Mutating a minibinder against an acyl carrier protein

The target is an acyl carrier protein from Alphaproteobacteria.

Target sequence: MIVSPYQLVAEALNCDPASLNAGSGLNRHPDWDSMGHLNVMLALERLYGIEINDQSIVRFGAMAEIIAHHSGMTGNGG

Starting binder sequence: MKSRREIIAENYEEYKERFRERMRELAEEFERLDSEDAREMAEALRAEIREILEELSPEEIVEMFFNNEPIYIYLRYRRALRKLKQ

Structure prediction before any mutation:
Amino acid sequence: MIVSPYQLVAEALNCDPASLNAGSGLNRHPDWDSMGHLNVMLALERLYGIEINDQSIVRFGAMAEIIAHHSGMTGNGG
Amino acid sequence: MKSRREIIAENYEEYKERFRERMRELAEEFERLDSEDAREMAEALRAEIREILEELSPEEIVEMFFNNEPIYIYLRYRRALRKLKQ
Repeated sequence: MIVSPYQLVAEALNCDPASLNAGSGLNRHPDWDSMGHLNVMLALERLYGIEINDQSIVRFGAMAEIIAHHSGMTGNGG
Repeated sequence: MKSRREIIAENYEEYKERFRERMRELAEEFERLDSEDAREMAEALRAEIREILEELSPEEIVEMFFNNEPIYIYLRYRRALRKLKQ
């Protein structure tokens, strides 16, 4: 079972999942600061298998991108 | 409306402590390996964090957090740790 994106991010940020929405992201949420984003990236690597690099650090600073990635993982990969 | 730099500056001590603690945990992972190379890496890591947090000006530290530099510092040492575990 692939962990839901809201749960993944909420645990990494140590915040209530209900405080997150698709518009959340690095510096667009009180708990999503640089240290929080490190925790998000580590969680994405561990649970989604995302490679951490300069590109992914920027890309996955947006909740919408994490949600979109998760949707691709739960769909049939072709 | 407060700028991102102002938010970091207002929470300065919290940012420093979170960074210090995360790096300390990583140094301990190096130390748990039974090797001289790992011990040397832990010493280098601890020395770098001490230099950053105790010798840089508050302005320089705020800029470091603004530029997300702690993420890259952490990952550099984490990559080194993974190589030593191989």

Every structure here is a computed model, and every statement about binding is a prediction drawn from the modeled interface rather than a measurement.

Round 1 tries R18D+Y74R on the starting binder, and predicted affinity is far lower. In the parent sequence, R18 on helix 1 forms a salt bridge with target D33 and lies against target M35, while Y74 on helix 4 covers target L38 and L42. The mutant has no reliable docked structure. Either change could be responsible, since one puts an acid opposite an acid and the other puts a charge against two leucines.

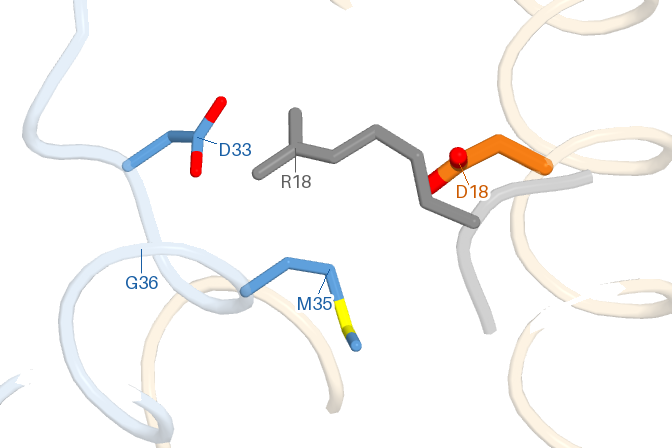
R18D laid onto the earlier design's pose near target D33, M35 and G36, with the old side chain gray, the new one orange and target residues blue. Only one of the repeated predictions is pictured each time, with dashes for its possible hydrogen bonds; the text goes by what most predictions agree on, which may be fewer bonds.

Round 2 makes Y72P, and computed binding goes up sharply. This helix 4 tyrosine touches target I57, whereas the proline has no lasting contact. Elsewhere, binder R22 reaches target L42, P70 reaches S34 and L75 reaches N53, while Y74 and R78 leave L42 and R82 loses its salt bridge to target E45. Removing the bulky ring may let the helix settle better, and proline is often tolerated near a helix's start. Y72P joins the parent sequence.

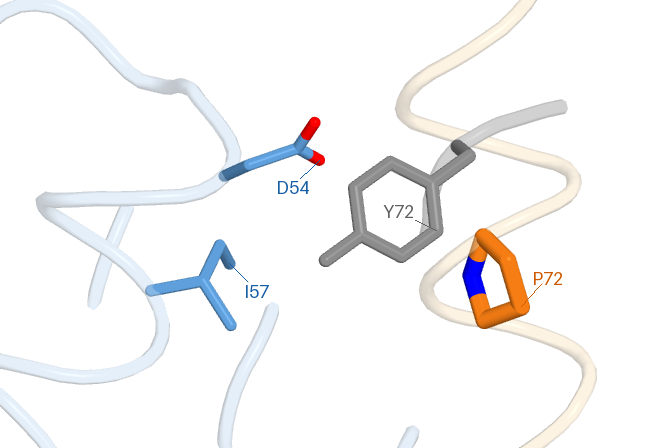
Y72P, shown with target D54 and I57.

In round 3, F65Y+R79Y is expected to hurt. Binder F65, on helix 3, rests on target M35, but the tyrosine only grazes S34 and M35. On helix 4, Y79 gives up the arginine's salt bridge to target D54. Binder N68 gains a hydrogen bond to target N27, and P70 slips off M35. Looser packing around the methionine is a plausible cause, though the two mutations cannot be separated.

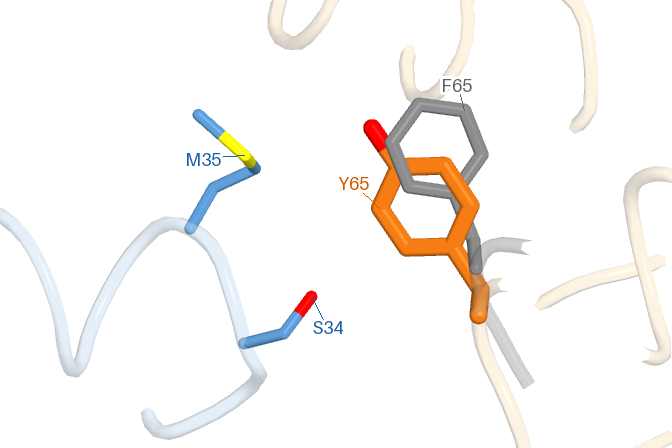
F65Y beside target S34 and M35.

Round 4 tests Y15H+L75H, and predicted affinity falls a long way. On helix 1, H15 keeps the tyrosine's hydrogen bond to target D33 but not its packing. On helix 4, L75 sits among target I52, N53, D54 and I57, and histidine stays there, hydrogen bonding to D54. Binder Y74 and R78 regain target L42, but R82 loses its packing and salt bridge with E51. A polar ring may suit the two isoleucines poorly, although either histidine could contribute.

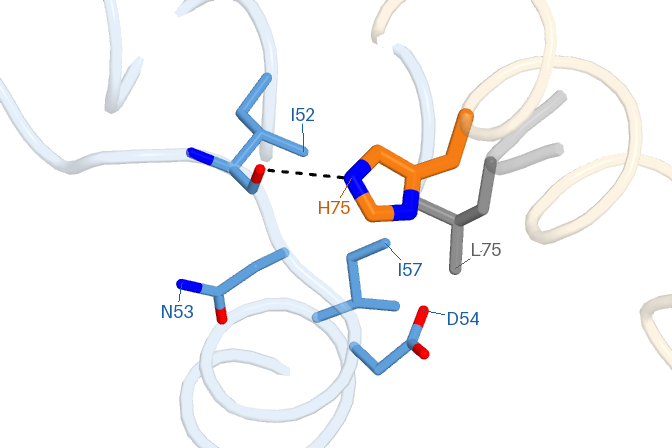
L75H among target I52, N53, D54 and I57.

With Y74M+R79K in round 5, computed binding goes down heavily. Binder M74 keeps the contact with target L38 and adds M35, while K79 fails to hold the salt bridge to D54. Binder R22, L75 and R82 also lose packing against target L42, N53 and E51, respectively. A flexible methionine may brace the interface less well than a ring, but this round alone cannot assign blame.

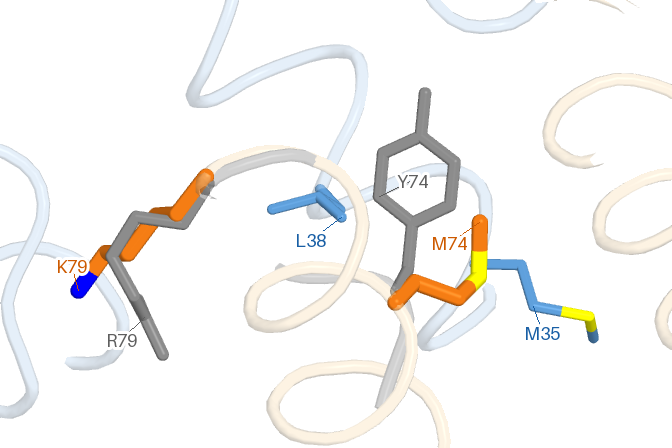
Y74M+R79K, with the old binder laid onto the new pose and target M35 and L38 drawn.

Round 6 brings N68D+Y74F, and predicted affinity is higher. Position 68, in the loop before helix 4, still touches target S34, and the aspartate adds a hydrogen bond to target N27. Without the hydroxyl, F74 covers both target L38 and L42, where the tyrosine reaches only L38. Binder P70 loses touch with S34. Both changes make chemical sense, one supplying a good acceptor and the other a nonpolar ring, and both are carried forward.

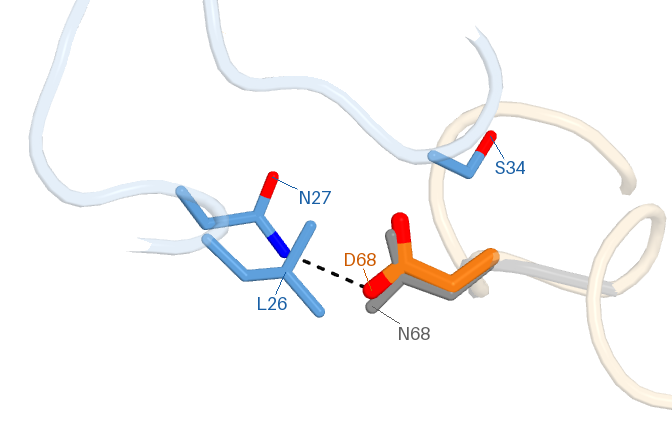
N68D near target L26, N27 and S34.

Round 7 is D68E alone, which is expected to hurt badly. The glutamate keeps the hydrogen bond to target N27 and the contact with S34, and even adds L26, so the contacts do not explain the drop. Perhaps the longer side chain strains the loop or costs more to hold in place.

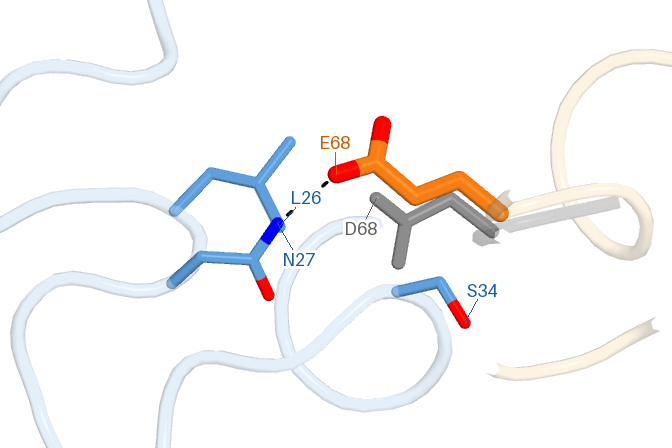
D68E with target L26, N27 and S34.

For F65V in round 8, predicted affinity is much lower. The valine no longer reaches target M35, leaving only a backbone hydrogen bond with target S34. Methionine packs well against aromatic rings, and a short, branched side chain is probably a poor substitute.

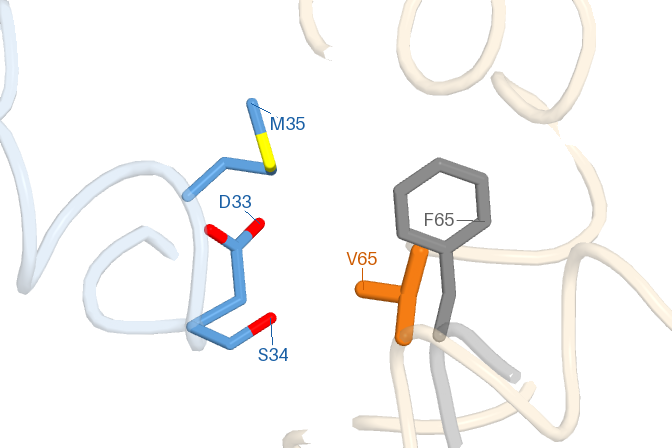
F65V next to target D33, S34 and M35.

Round 9 makes P70Q, and computed binding drops steeply. Binder P70 lies against target M35 at the start of helix 4, and with glutamine there the complex has no trustworthy model. Proline likely provides both a compact nonpolar surface and a rigid backbone, and glutamine offers neither.

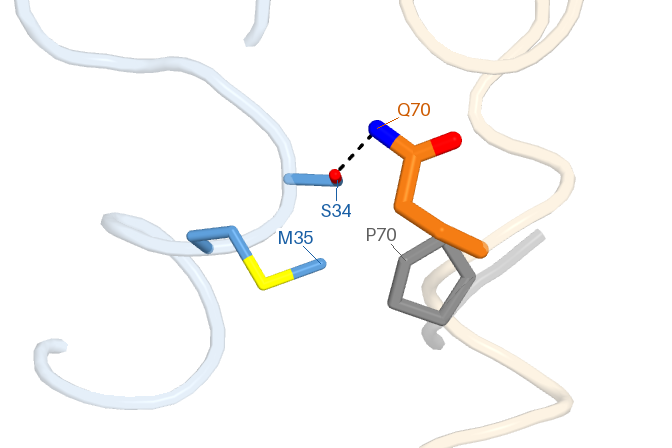
P70Q by target S34 and M35.

In round 10, F66A+R79K leaves predicted affinity about the same. Binder position 66, on helix 3, has no stable target contact with either side chain. K79 again loses the salt bridge to target D54, which suggests that this bridge is dispensable and that Y74M was the likelier problem in round 5. The parent sequence is unchanged.

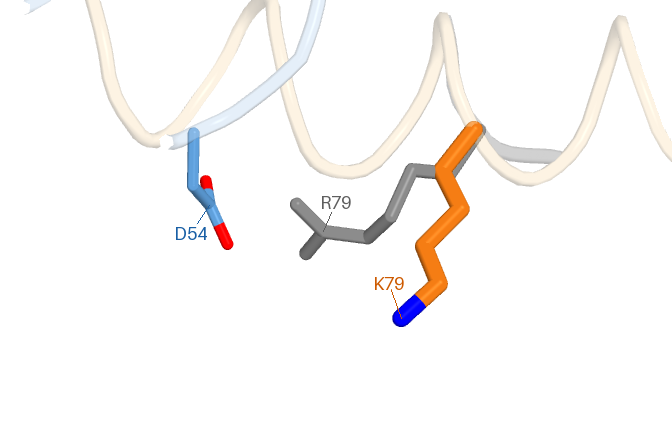
R79K and target D54.

Round 11 tries R4K+R76K, and the pair is expected to help. On helix 1, K4 keeps the arginine's hydrogen bond to target N27 but drops its packing there. Position 76, on helix 4, makes no consistent target contact before or after. Nothing in these contacts accounts for the gain or singles out one lysine. Both enter the parent sequence.

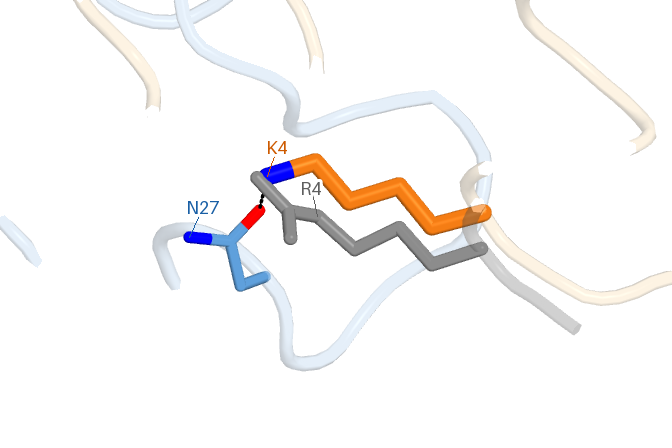
R4K at target N27.

Computed binding holds roughly steady with R78K+R82V in round 12. On helix 4, K78 preserves the salt bridge to target E45 and picks up I52, which binder L75 lets go. V82 loses the arginine's packing and salt bridge with target E51, plus its hydrogen bond to the I52 backbone. Those contacts seem to add little, unless K78 compensates. Neither mutation is kept.

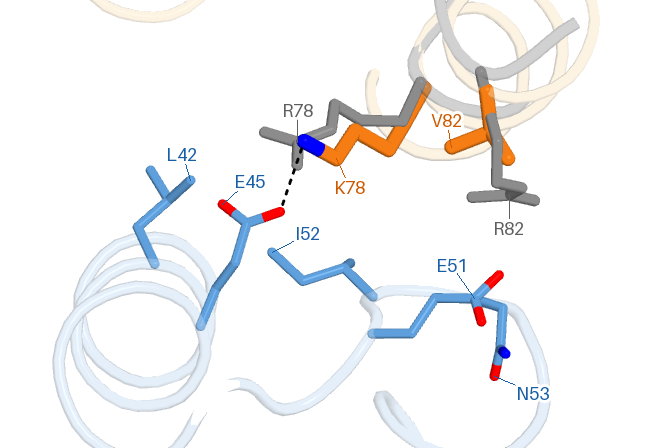
R78K+R82V with target L42, E45, E51, I52 and N53.

Round 13 combines S3T+R78K, and predicted affinity is lower. Binder K78 again pairs with target E45 and touches I52, while position 3, in the N-terminal loop, stays clear of the target as serine or threonine. The contacts leave this loss unexplained. Threonine might disturb the start of helix 1, but it is not tested alone.

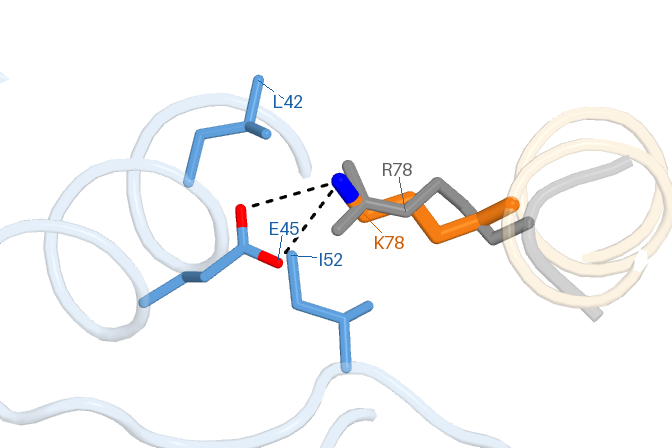
R78K near target L42, E45 and I52.

M41A+F74Y, in round 14, is expected to make little difference. Binder position 41, on helix 2, has no steady contact with the target either way. Y74 keeps target L38 but loses L42, and binder R78 gains I52. Either ring appears acceptable at 74, which hints that N68D mattered more in round 6. The parent sequence stays as it is.

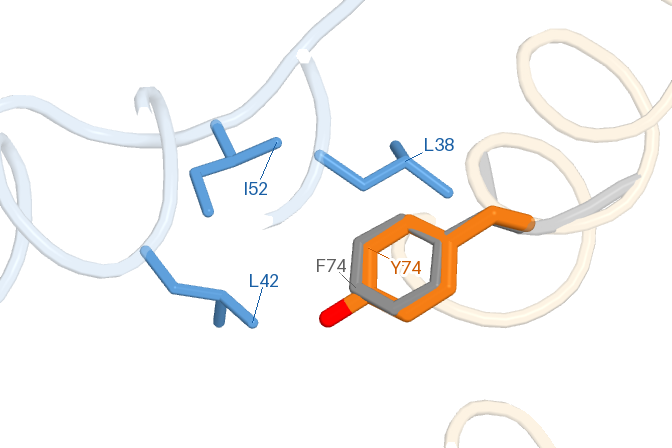
F74Y against target L38, L42 and I52.

Round 15 introduces R18Q+F19Q, and computed binding goes far down. Binder Q18 still touches target M35 but cannot form the salt bridge to D33, and Q19 loses the phenylalanine's contact with M35. The binder shifts, bringing Y15 onto M35 while I71 and L75 leave target H37 and I52, respectively. Losing a charge pair and a ring together probably unseats helix 1.

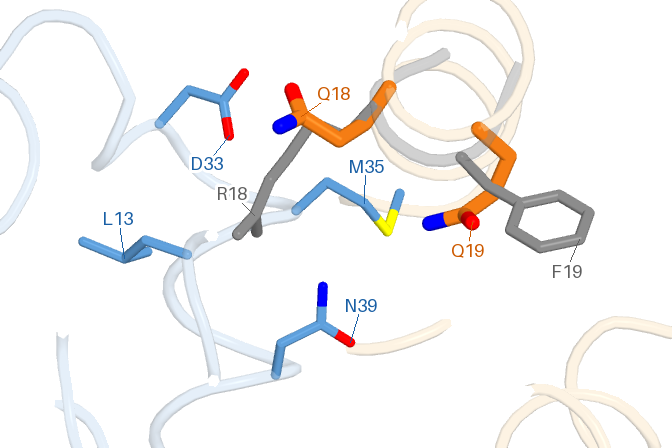
R18Q+F19Q, with the old binder laid onto the new pose and target L13, D33, M35 and N39 drawn.

Round 16 tests F65I+D68E, and predicted affinity is far lower. Binder I65 still reaches target M35, and E68 contacts L26, N27 and S34 as in round 7. Binder R22 gains target L38, but K4 loses its hydrogen bond to N27 and Y15 comes away from D33 entirely. D68E alone already gives a large predicted loss, so the isoleucine's share is unclear.

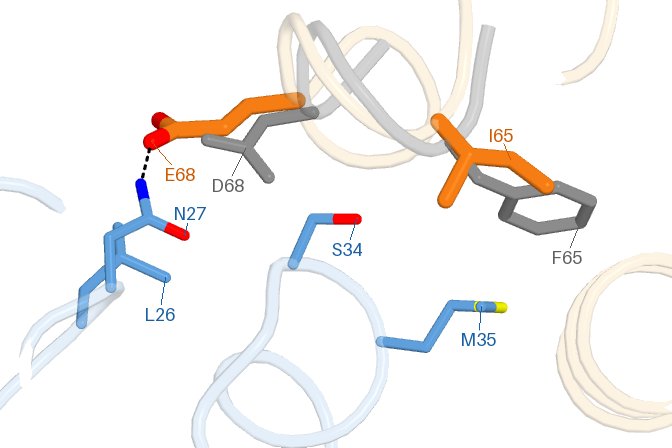
F65I+D68E with target L26, N27, S34 and M35.

The best design overall is the parent sequence from round 11, carrying R4K+N68D+Y72P+Y74F+R76K. Its interface is modeled with confidence, and its predicted affinity is far higher than that of the starting binder.

Final binder sequence: MKSKREIIAENYEEYKERFRERMRELAEEFERLDSEDAREMAEALRAEIREILEELSPEEIVEMFFNDEPIPIFLKYRRALRKLKQ

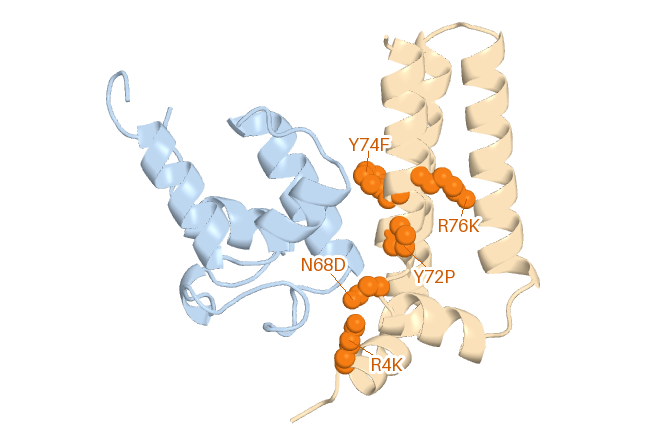
The whole final complex, with the target pale blue, the binder pale orange and side chains that differ from the start as orange spheres.

The predictions favor a binder that surrounds target M35 with F19, F65 and P70, backed by R18 and R22. Along helix 4, they favor nonpolar side chains for the target's L38, L42, I52 and I57: isoleucine at 71, phenylalanine or tyrosine at 74 and leucine at 75, with proline rather than tyrosine at 72. Around this core, the favored design pairs binder Y15 and R18 with target D33, K4 and the short D68 with N27, R22 with N39, and a positive charge at 78 with E45. The salt bridges from binder R79 and R82 look more negotiable.

The predictions argue against valine at binder position 65, glutamine at 70 and glutamate at 68, each of which is expected to hurt badly on its own. On the less direct evidence of paired mutations, they also disfavor removing the positive charge at 18, making 19 or 75 polar, and giving up the ring at 74.